# Fitting a nanobody to a Helicobacter YraN family protein

The surface this nanobody covers is a patch of strands bordered by helices and loops, where hydrophobic side chains lie among exposed backbone groups and a few charges. It belongs to a YraN family protein from an unclassified Helicobacter.

The target's sequence: MNTRGQLAEDLACQYLQKHGCAIICHNFFSPYGEIDIIALKDEVLHFIEVKSRAKDEPLYAVTPSKLQKIQQTIGFYFQKNPSDDLAFCIDVLTLKGELPNCQFEWIQNIIF

The starting nanobody: EVQLVESGGGLVQAGGSLRLSCVASGITVSTAILAWYRQPPGNERDWVATIYGETLSYADSVKGRFTVSRDNAKNTLYLQMNSLEPEDTATYYCWDIRRNIWGQGTLVTVSS

Here is the predicted structure of the unmutated complex.
């Protein structure tokens, strides 16, 4: 991860806290991949992929292959951290433009 | 009734150490999602660390200096703070995230 990626994740955590999230985990790794941020809001666990991008890049950066790795990592997370029926979702949080003066787009629950 | 009571705060010189305690009643610390937050003078509460199951996560500003642990027999959460800096000056709170129960806080003052 480069300097832009680390700054983006720090800014993402700050944004999420301001928008009502409790931070559960920052940089959760599994044999299958990683989750950038795990947060809890309104009894829902949000598994958040952080994307830092230049202006006008498309949102379709989360490929089916990447989504599968995220889902496998979520399974690993619950194996290690059993929870009593917390709902969960997968989100993308995009930071568009120059950091730290970027625009945030929080796309929640990208699974159908 | 659920209560969280912090203690162990005080005045310490930069470079020093303190150990904070959060004694819980009415909940079981081994199964709860618990966090440490801090509120610097004149500022909002900032996330410090979260413990949930086997997963520990820390804010970048405290990584390597702060350690969270539990003593399940005493139903107590700890925050060991080493290499303290004046910027660590804050009221420190423990938080049961899902029950939304905060402790009363304990003041830590780090002098230069």
């Amino acid at each position: 991860m480069n300097t832009r990626g680390q700054l983006a994740e720090d800014l993402a955590c700050q944004y999420l806290q301001k928008h009502g999230c409790a931070i559960i985990c920052h940089n959760f790794f599994s044999p299958y991949g990683e989750i950038d941020i795990i947060a809890l809001k309104d009894e829902v666990l949000h598994f958040i992929e952080v994307k830092s991008r230049a202006k006008d890049e498309p949102l379709y950066a989360v490929t089916p292959s990447k989504l599968q790795k995220i889902q496998q990592t979520i399974g690993f997370y619950f194996q290690k951290n059993p929870s009593d029926d917390l709902a969960f979702c997968i989100d993308v949080l995009t930071l568009k433009g120059e950091l730290p003066n970027c625009q945030f787009e929080w796309i929640q629950n990208i699974i159908f | 009734e659920v209560q969280l009571v912090e203690s162990g705060g005080g005045l310490v010189q930069a470079g020093g150490s303190l150990r904070l305690s959060c004694v819980a009643s009415g909940i079981t610390v081994s199964t709860a999602i618990l966090a440490w937050y801090r509120q610097p003078p004149g500022n909002e509460r900032d996330w410090v660390a979260t413990i949930y199951g086997e997963t520990l996560s820390y804010a970048d500003s405290v990584k390597g200096r702060f350690t969270v642990s539990r003593d399940n027999a005493k139903n107590t959460l700890y925050l060991q703070m080493n290499s303290l800096e004046p910027e660590d000056t804050a009221t420190y709170y423990c938080w049961d995230i899902r029950r939304n129960i905060w402790g009363q806080g304990t003041l830590v003052t780090v002098s230069s």

Residues are numbered sequentially along each chain, not by an antibody scheme. Every structure and outcome here comes from computational prediction, and none is measured.

At the start, the binder's CDR2 loop lies along the target's strand from Ile23 to His26 and reaches its Asn81. CDR3 meets the target's Ala22, Glu43 and Leu86, while framework residue Trp47 touches its Gln17, Ile23 and His26. Each variant is made from the incumbent, the best design so far, and compared with it.

## Along the target's strand

What happens when the binder takes Thr50Gly, Thr55Ser, Ser57Asp and Arg98Lys together? The variant scores far below the starting design. The original residues 50, 55 and 57 hydrogen-bond to the target's Ile23, Asn81 and His26 respectively, and Arg98 forms a salt bridge with its Glu43. The variant cannot be placed reliably, so its contacts are unknown.

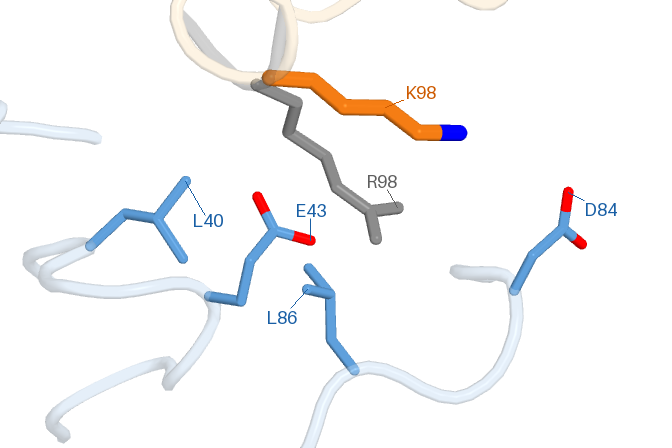
Arg98Lys is laid onto the earlier pose near target Glu43 and Leu86, with the old side chain gray, the new one orange and target residues blue. Each close-up shows one of several predicted models, with close polar atoms joined by dashes; the text follows the consensus of the predictions, so the two can differ.

How do Thr50Val, Gly53Asn, Trp95Ile and Arg98Tyr fare? They are predicted to weaken binding greatly, and no dependable pose emerges. Valine lacks the hydroxyl that Thr50 offers the target's Ile23 backbone, and tyrosine lacks Arg98's charge. Either could matter, as could replacing Trp95, which rests on the target's Ala22.

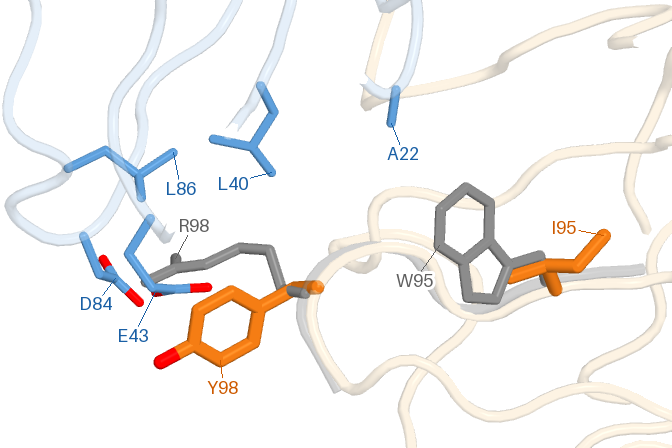
Arg98Tyr and Trp95Ile are overlaid on the earlier pose beside target Ala22, Glu43 and Leu86.

What about Tyr52Lys with Ser57Thr? The pair is computed to be highly unfavorable. In the incumbent, Tyr52 lies against the target's Tyr77 and Asn81, and Ser57 against its Cys25. Losing the ring or crowding the strand may be responsible, but the new pose is too uncertain to tell.

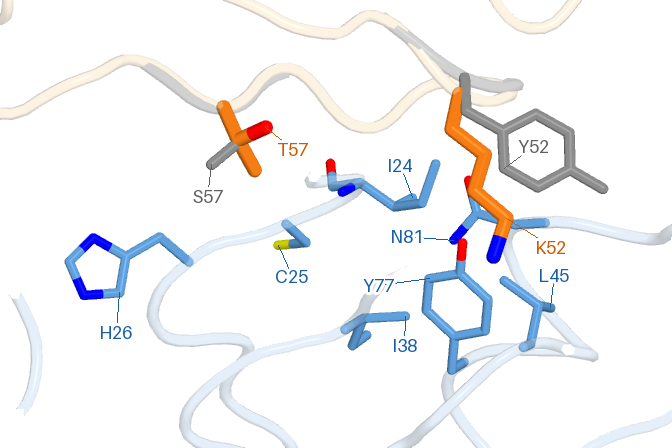
Tyr52Lys and Ser57Thr are set on the earlier pose near target Cys25, His26, Tyr77 and Asn81.

Where do Ile33Leu and Ser57Asn leave the design? It is predicted to bind much worse, with no settled placement. Ile33 only grazes the target's Ile24, Leu40 and Leu86, whereas Ser57 bonds to its His26 backbone, perhaps leaving little room for asparagine.

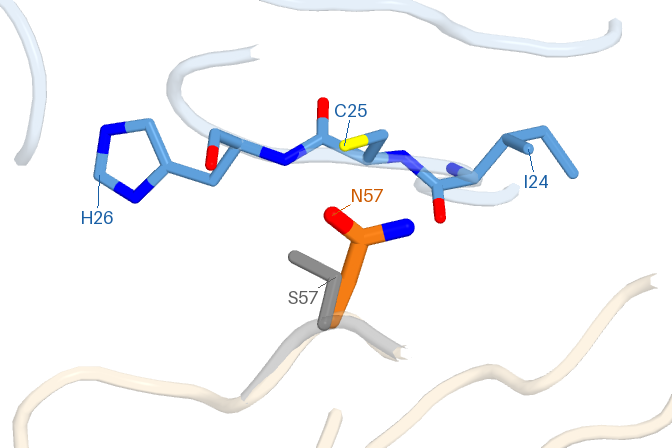
Ser57Asn is laid onto the earlier pose beside target Ile24, Cys25 and His26.

## CDR2 and the target's Asn81 loop

What follows from Gly53Tyr and Leu56Ile? This variant scores above the starting design and becomes the incumbent. Where Gly53 only brushes the target's Asn81, Tyr53 rests on both Asn81 and Pro82, and the binder's Tyr52 gains a hydrogen bond to the target's Ser83. Aromatic rings stack well on proline, which suggests an explanation. Position 56 has no lasting contact before or after, though an indirect contribution remains possible.

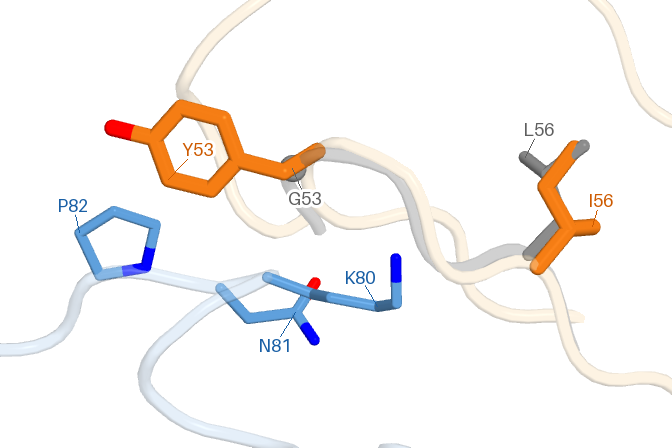
Gly53Tyr and Leu56Ile appear with target Lys80, Asn81 and Pro82.

How does this incumbent respond to Ile33Leu, Tyr52Phe, Tyr53Asp and Thr55Asn? The set is predicted to be severely damaging and yields no trustworthy pose. Phenylalanine lacks the hydroxyl of Tyr52, which bonds to the target's Ser83 and Pro82 backbone, and aspartate removes the ring just gained at 53. Thr55's fit against the target's Cys25 and Phe28 may also suffer.

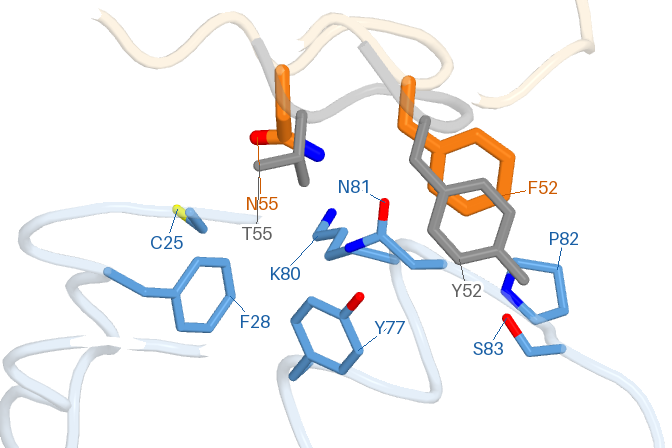
Tyr52Phe and Thr55Asn are shown with target Cys25, Phe28, Asn81 and Ser83.

And with Tyr52Arg, Tyr53Arg, Thr55Pro and Tyr58Trp? The result falls far below the incumbent, its placement unresolved. Proline cannot donate a hydrogen bond to the target's Asn81 as Thr55 can, and it may reshape CDR2. With four simultaneous changes, however, none can be singled out.

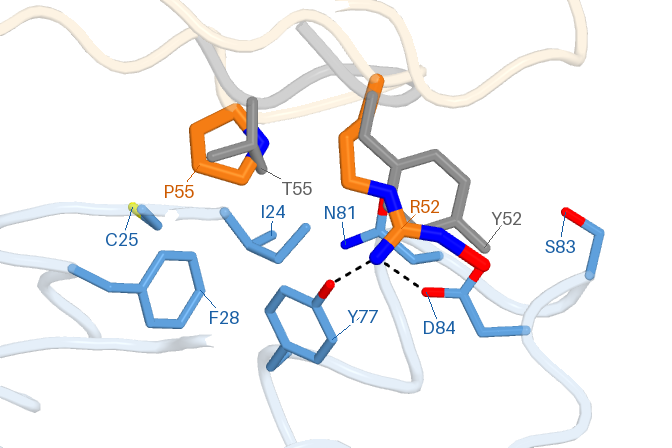
Tyr52Arg and Thr55Pro appear among target Phe28, Tyr77, Asn81 and Asp84.

What do Tyr53Leu, Glu54Asp, Thr55Phe and Ile97Trp do? They are predicted to weaken binding sharply. The incumbent's Glu54 forms a salt bridge with the target's Lys80, which a shorter aspartate might miss. Large rings at 55 and 97 could crowd the target's Cys25 and Ala22, although there is no reliable pose to confirm it.

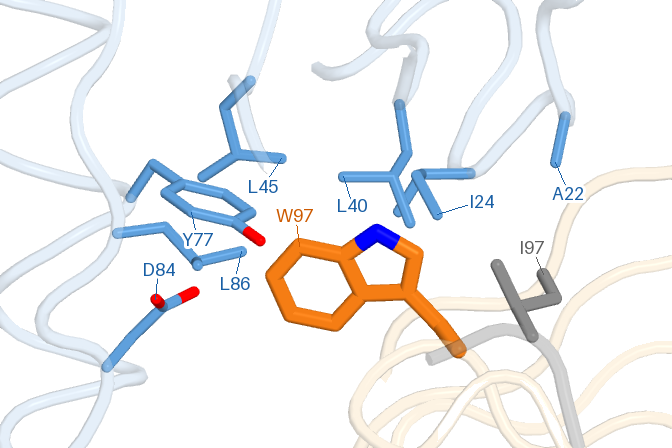
Ile97Trp is shown with target Ala22, Ile24, Leu40 and Leu86.

Suppose the substitutions are Tyr52Ser and Thr55Asp: what then? The variant scores far below the incumbent. Both new residues hydrogen-bond to the target's Asn81, Asp55 adds a salt bridge to its Lys80, and the binder's Tyr37 reaches the target's Ile23 backbone. Yet position 55 stops packing against the target's Cys25 and Phe28, and 52 loses its bonds to Pro82 and Ser83. The new polar contacts apparently fail to repay those losses.

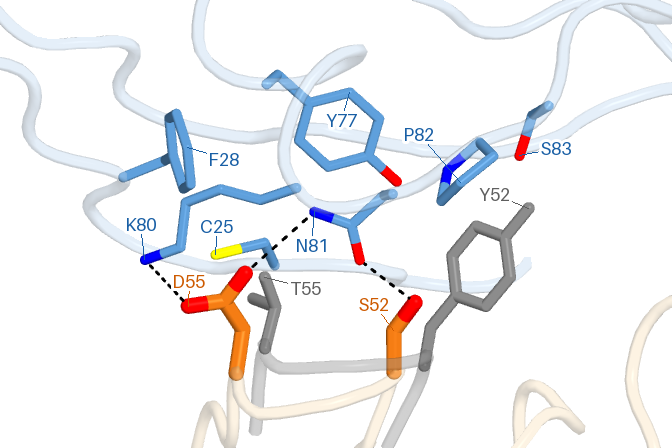
Thr55Asp and Tyr52Ser appear with target Cys25, Phe28, Lys80 and Asn81.

## Between strand and loop

What is the effect of Thr50Phe with Tyr52Leu? It is computed to be strongly unfavorable, leaving the pose in doubt. Thr50 sits against the target's Ile24 while bonding to its Ile23 backbone. A phenyl ring cannot make that bond and may be too large for the space.

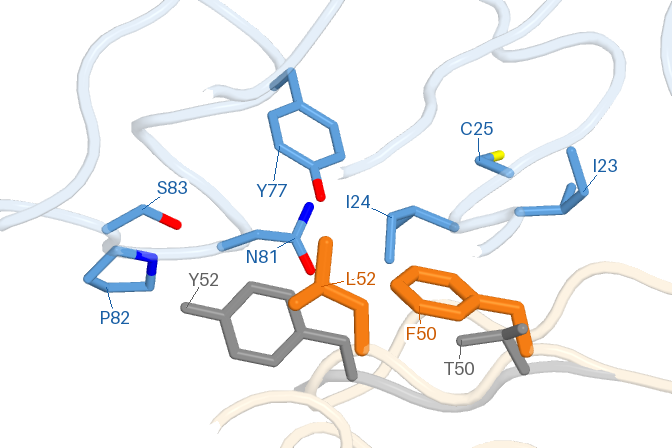
Tyr52Leu and Thr50Phe are overlaid on the earlier pose near target Ile23, Ile24 and Asn81.

How about Ile33Phe, Thr50Ser, Glu54Arg and Thr55Ser? The design is predicted to bind far worse and cannot be placed with confidence. Serines keep the threonines' hydroxyls but drop methyl groups that probably help cover the target's Ile24, Cys25 and Phe28. Arginine at 54 also reverses the charge facing the target's Lys80.

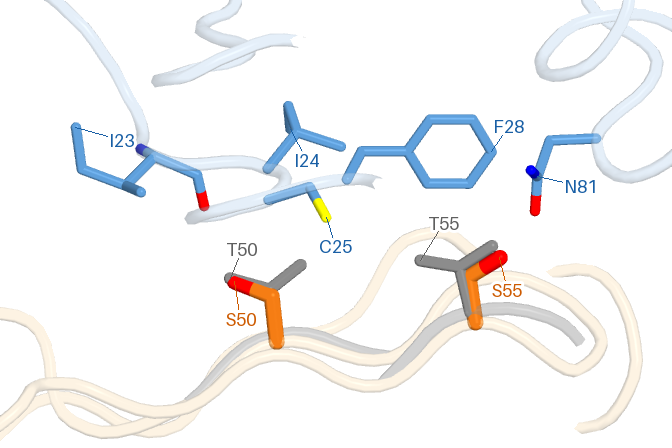
Thr55Ser and Thr50Ser are set on the earlier pose beside target Ile24, Cys25 and Phe28.

What comes of Tyr52Trp and Ser57Asn? They are predicted to be very damaging. Trp52 spreads over the target's Leu45, Tyr77, Asn81, Ser83 and Leu86, but without the tyrosine's hydrogen bonds. Asn57 still touches the target's Cys25 but loses the His26 backbone bond. The binder's Trp47 and Thr55 also let go of the target's Gln17 and Phe28 respectively, suggesting that broader local packing comes with a shifted fit.

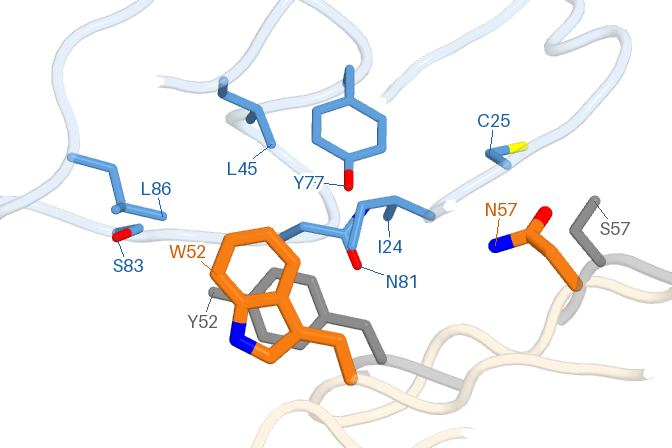
Tyr52Trp and Ser57Asn are shown with target Cys25, Leu45, Tyr77 and Leu86.

## Around the target's Leu40 and Leu86

Where do Thr50Leu and Arg98Ile rank? They score far below the incumbent, without a credible pose. Arg98 lies on the target's Leu86 while pairing with its Glu43 and Asp85. Isoleucine cannot form those salt bridges, nor can a leucine side chain supply Thr50's hydrogen bond, so lost polar anchoring is a plausible cause.

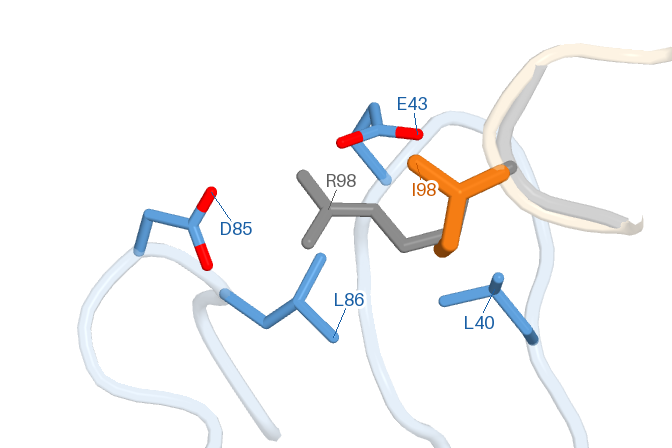
Arg98Ile is laid onto the earlier pose near target Glu43, Asp85 and Leu86.

What happens with Ile33Tyr and Tyr52His? The pair is predicted to be advantageous and is carried forward. Ile33 only skims the target's Ile24, but Tyr33 packs against Ile24, Leu40 and Leu86 and hydrogen-bonds to Ser83. His52 stays on the target's Asn81 while giving up the bonds to Pro82 and Ser83. The binder's Glu54 and Thr55 gain backbone hydrogen bonds to that Asn81, although Thr55 leaves the target's Phe28. Tyr33 seems to take over a polar role while covering a hydrophobic patch, perhaps with the smaller histidine making room.

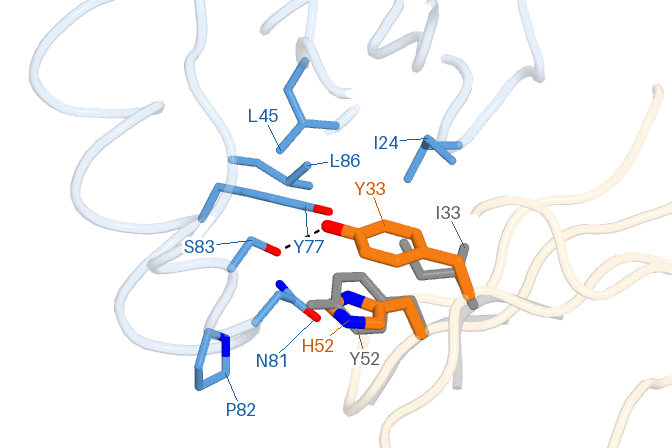
Tyr52His and Ile33Tyr appear with target Ile24, Asn81, Ser83 and Leu86.

## Binder positions 53 and 57

How do Thr31Asp, Tyr53Arg, Ser57Gly and Asn100Lys compare? Together they are predicted to strengthen binding, and all four enter the incumbent. Arg53 keeps the packing on the target's Asn81 and Pro82 and adds a hydrogen bond to the Pro82 backbone. Gly57 gives up the bond to the target's His26, while the binder's Trp47 gains one to the target's Ile23 backbone and Thr55 returns to Phe28. Glycine may let the binder settle differently along the strand. Positions 31 and 100 make no persistent contact before or after, so contacts cannot explain any part they play.

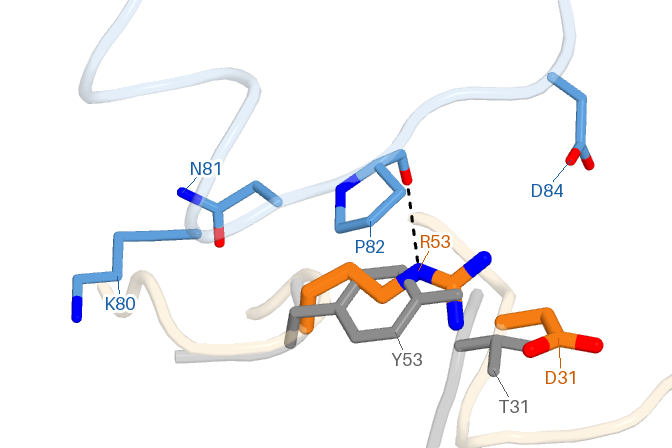
Tyr53Arg and Thr31Asp are shown with target Lys80, Asn81, Pro82 and Asp84.

What of Gly57Asp with Arg98Asn? The variant is computed to be markedly unfavorable, and its pose is uncertain. Asparagine is neutral and probably too short to replace Arg98 across the target's Leu40, Leu86 and Glu43. Aspartate adds charge where glycine lightly meets the target's hydrophobic Ile24 and Cys25.

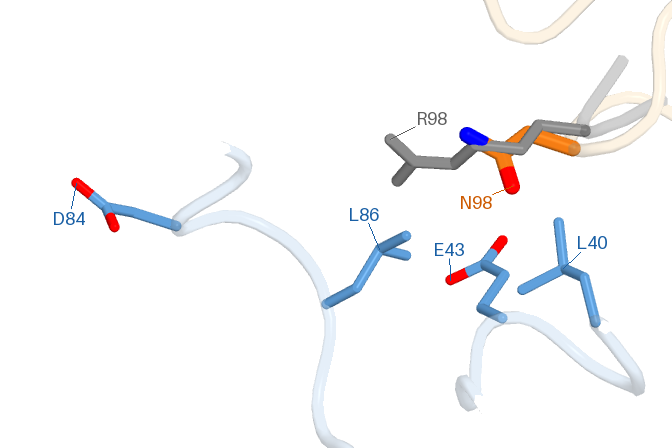
Arg98Asn appears beside target Leu40, Glu43 and Leu86.

What do Arg53Tyr and Gly57Phe bring? The design is predicted to bind much worse. Phe57 packs widely, on the target's Ile24, Cys25, Phe28, Tyr77 and Asn81, but Tyr53 has no steady hold on the target. Other contacts rearrange, with the binder's Tyr33 leaving the target's Leu40. Since Tyr53 reaches the loop in earlier incumbents, the likelier reading is that bulk at 57 displaces the binder.

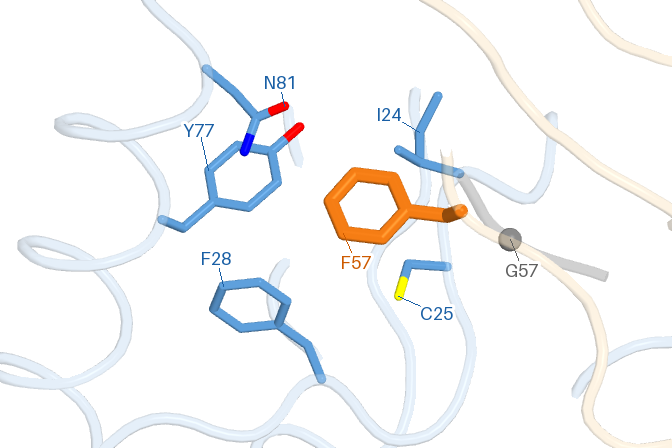
Gly57Phe is shown among target Ile24, Cys25, Phe28, Tyr77 and Asn81.

What if Tyr33Ile, His52Tyr, Arg53Gly and Gly57Ser restore four starting residues? The variant scores far below the incumbent. Ser57 recovers its bond to the target's His26, and Tyr52 rests on its Tyr77 and Asn81, but positions 33 and 53 fall back to glancing contact. The restored interactions appear to be worth less than those surrendered.

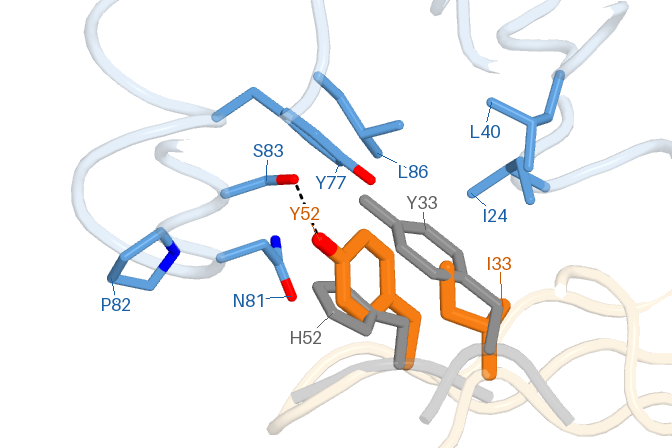
His52Tyr and Tyr33Ile appear with target Ile24, Leu40, Tyr77 and Asn81.

How does the binder fare with Arg53Tyr, Ile56Leu, Gly57Glu and Ile97Trp? The combination is predicted to be heavily damaging, with no dependable placement. It removes the arginine that bonds to the target's Pro82, puts a long charged side chain at 57, and enlarges Ile97, which fits against the target's Ala22 and Leu40. Any of these could contribute.

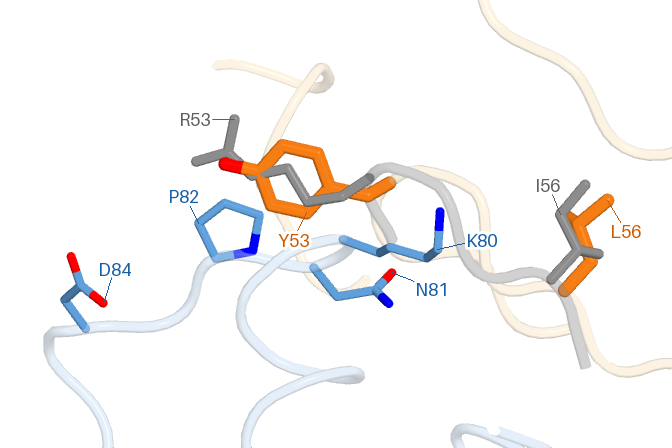
Arg53Tyr and Ile56Leu are shown with target Lys80, Asn81 and Pro82.

## The whole interface

The best design carries Thr31Asp, Ile33Tyr, Tyr52His, Gly53Arg, Leu56Ile, Ser57Gly and Asn100Lys relative to the start. It is predicted to bind far better than the starting nanobody, and its interface is modelled with confidence.

Its sequence: EVQLVESGGGLVQAGGSLRLSCVASGITVSDAYLAWYRQPPGNERDWVATIHRETIGYADSVKGRFTVSRDNAKNTLYLQMNSLEPEDTATYYCWDIRRKIWGQGTLVTVSS

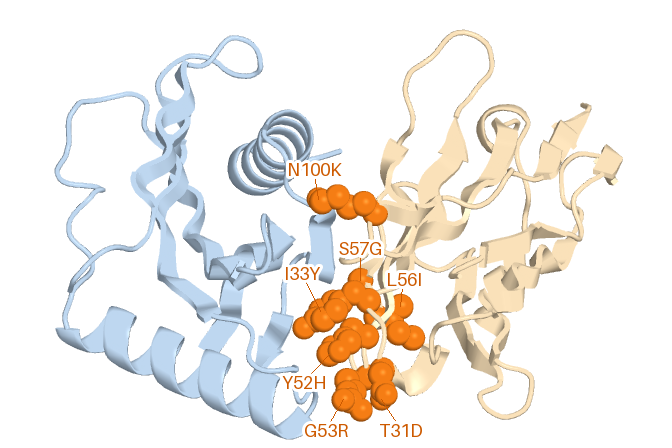
The final complex shows the target in pale blue and the binder in pale orange, with side chains that differ from the start as orange spheres.

What, then, does this target want from a binder? The predictions favor side chains that pack and make a polar bond at once. Tyr33 covers the target's Ile24, Leu40 and Leu86 while bonding to its Ser83. Compact threonines at 50 and 55 rest on the target's strand and bond to its Ile23 backbone and Asn81 respectively. Long arginines at 53 and 98 lie across the surface to reach the target's Pro82 backbone and Glu43. The binder's Trp47, Glu54 and Ile97 support them, against the target's Ile23, Lys80 and Ala22 respectively.

The predictions also favor glycine or serine at binder position 57, and histidine at 52 when Tyr33 is present. They disfavor variants that replace Thr50, Thr55 or Arg98, put bulk or negative charge at 57, or introduce tryptophan at 52 or 97. Because every variant combines substitutions, these preferences are inferred from patterns rather than isolated effects. Extra contact at one residue is best avoided when it unsettles the rest of the modelled interface.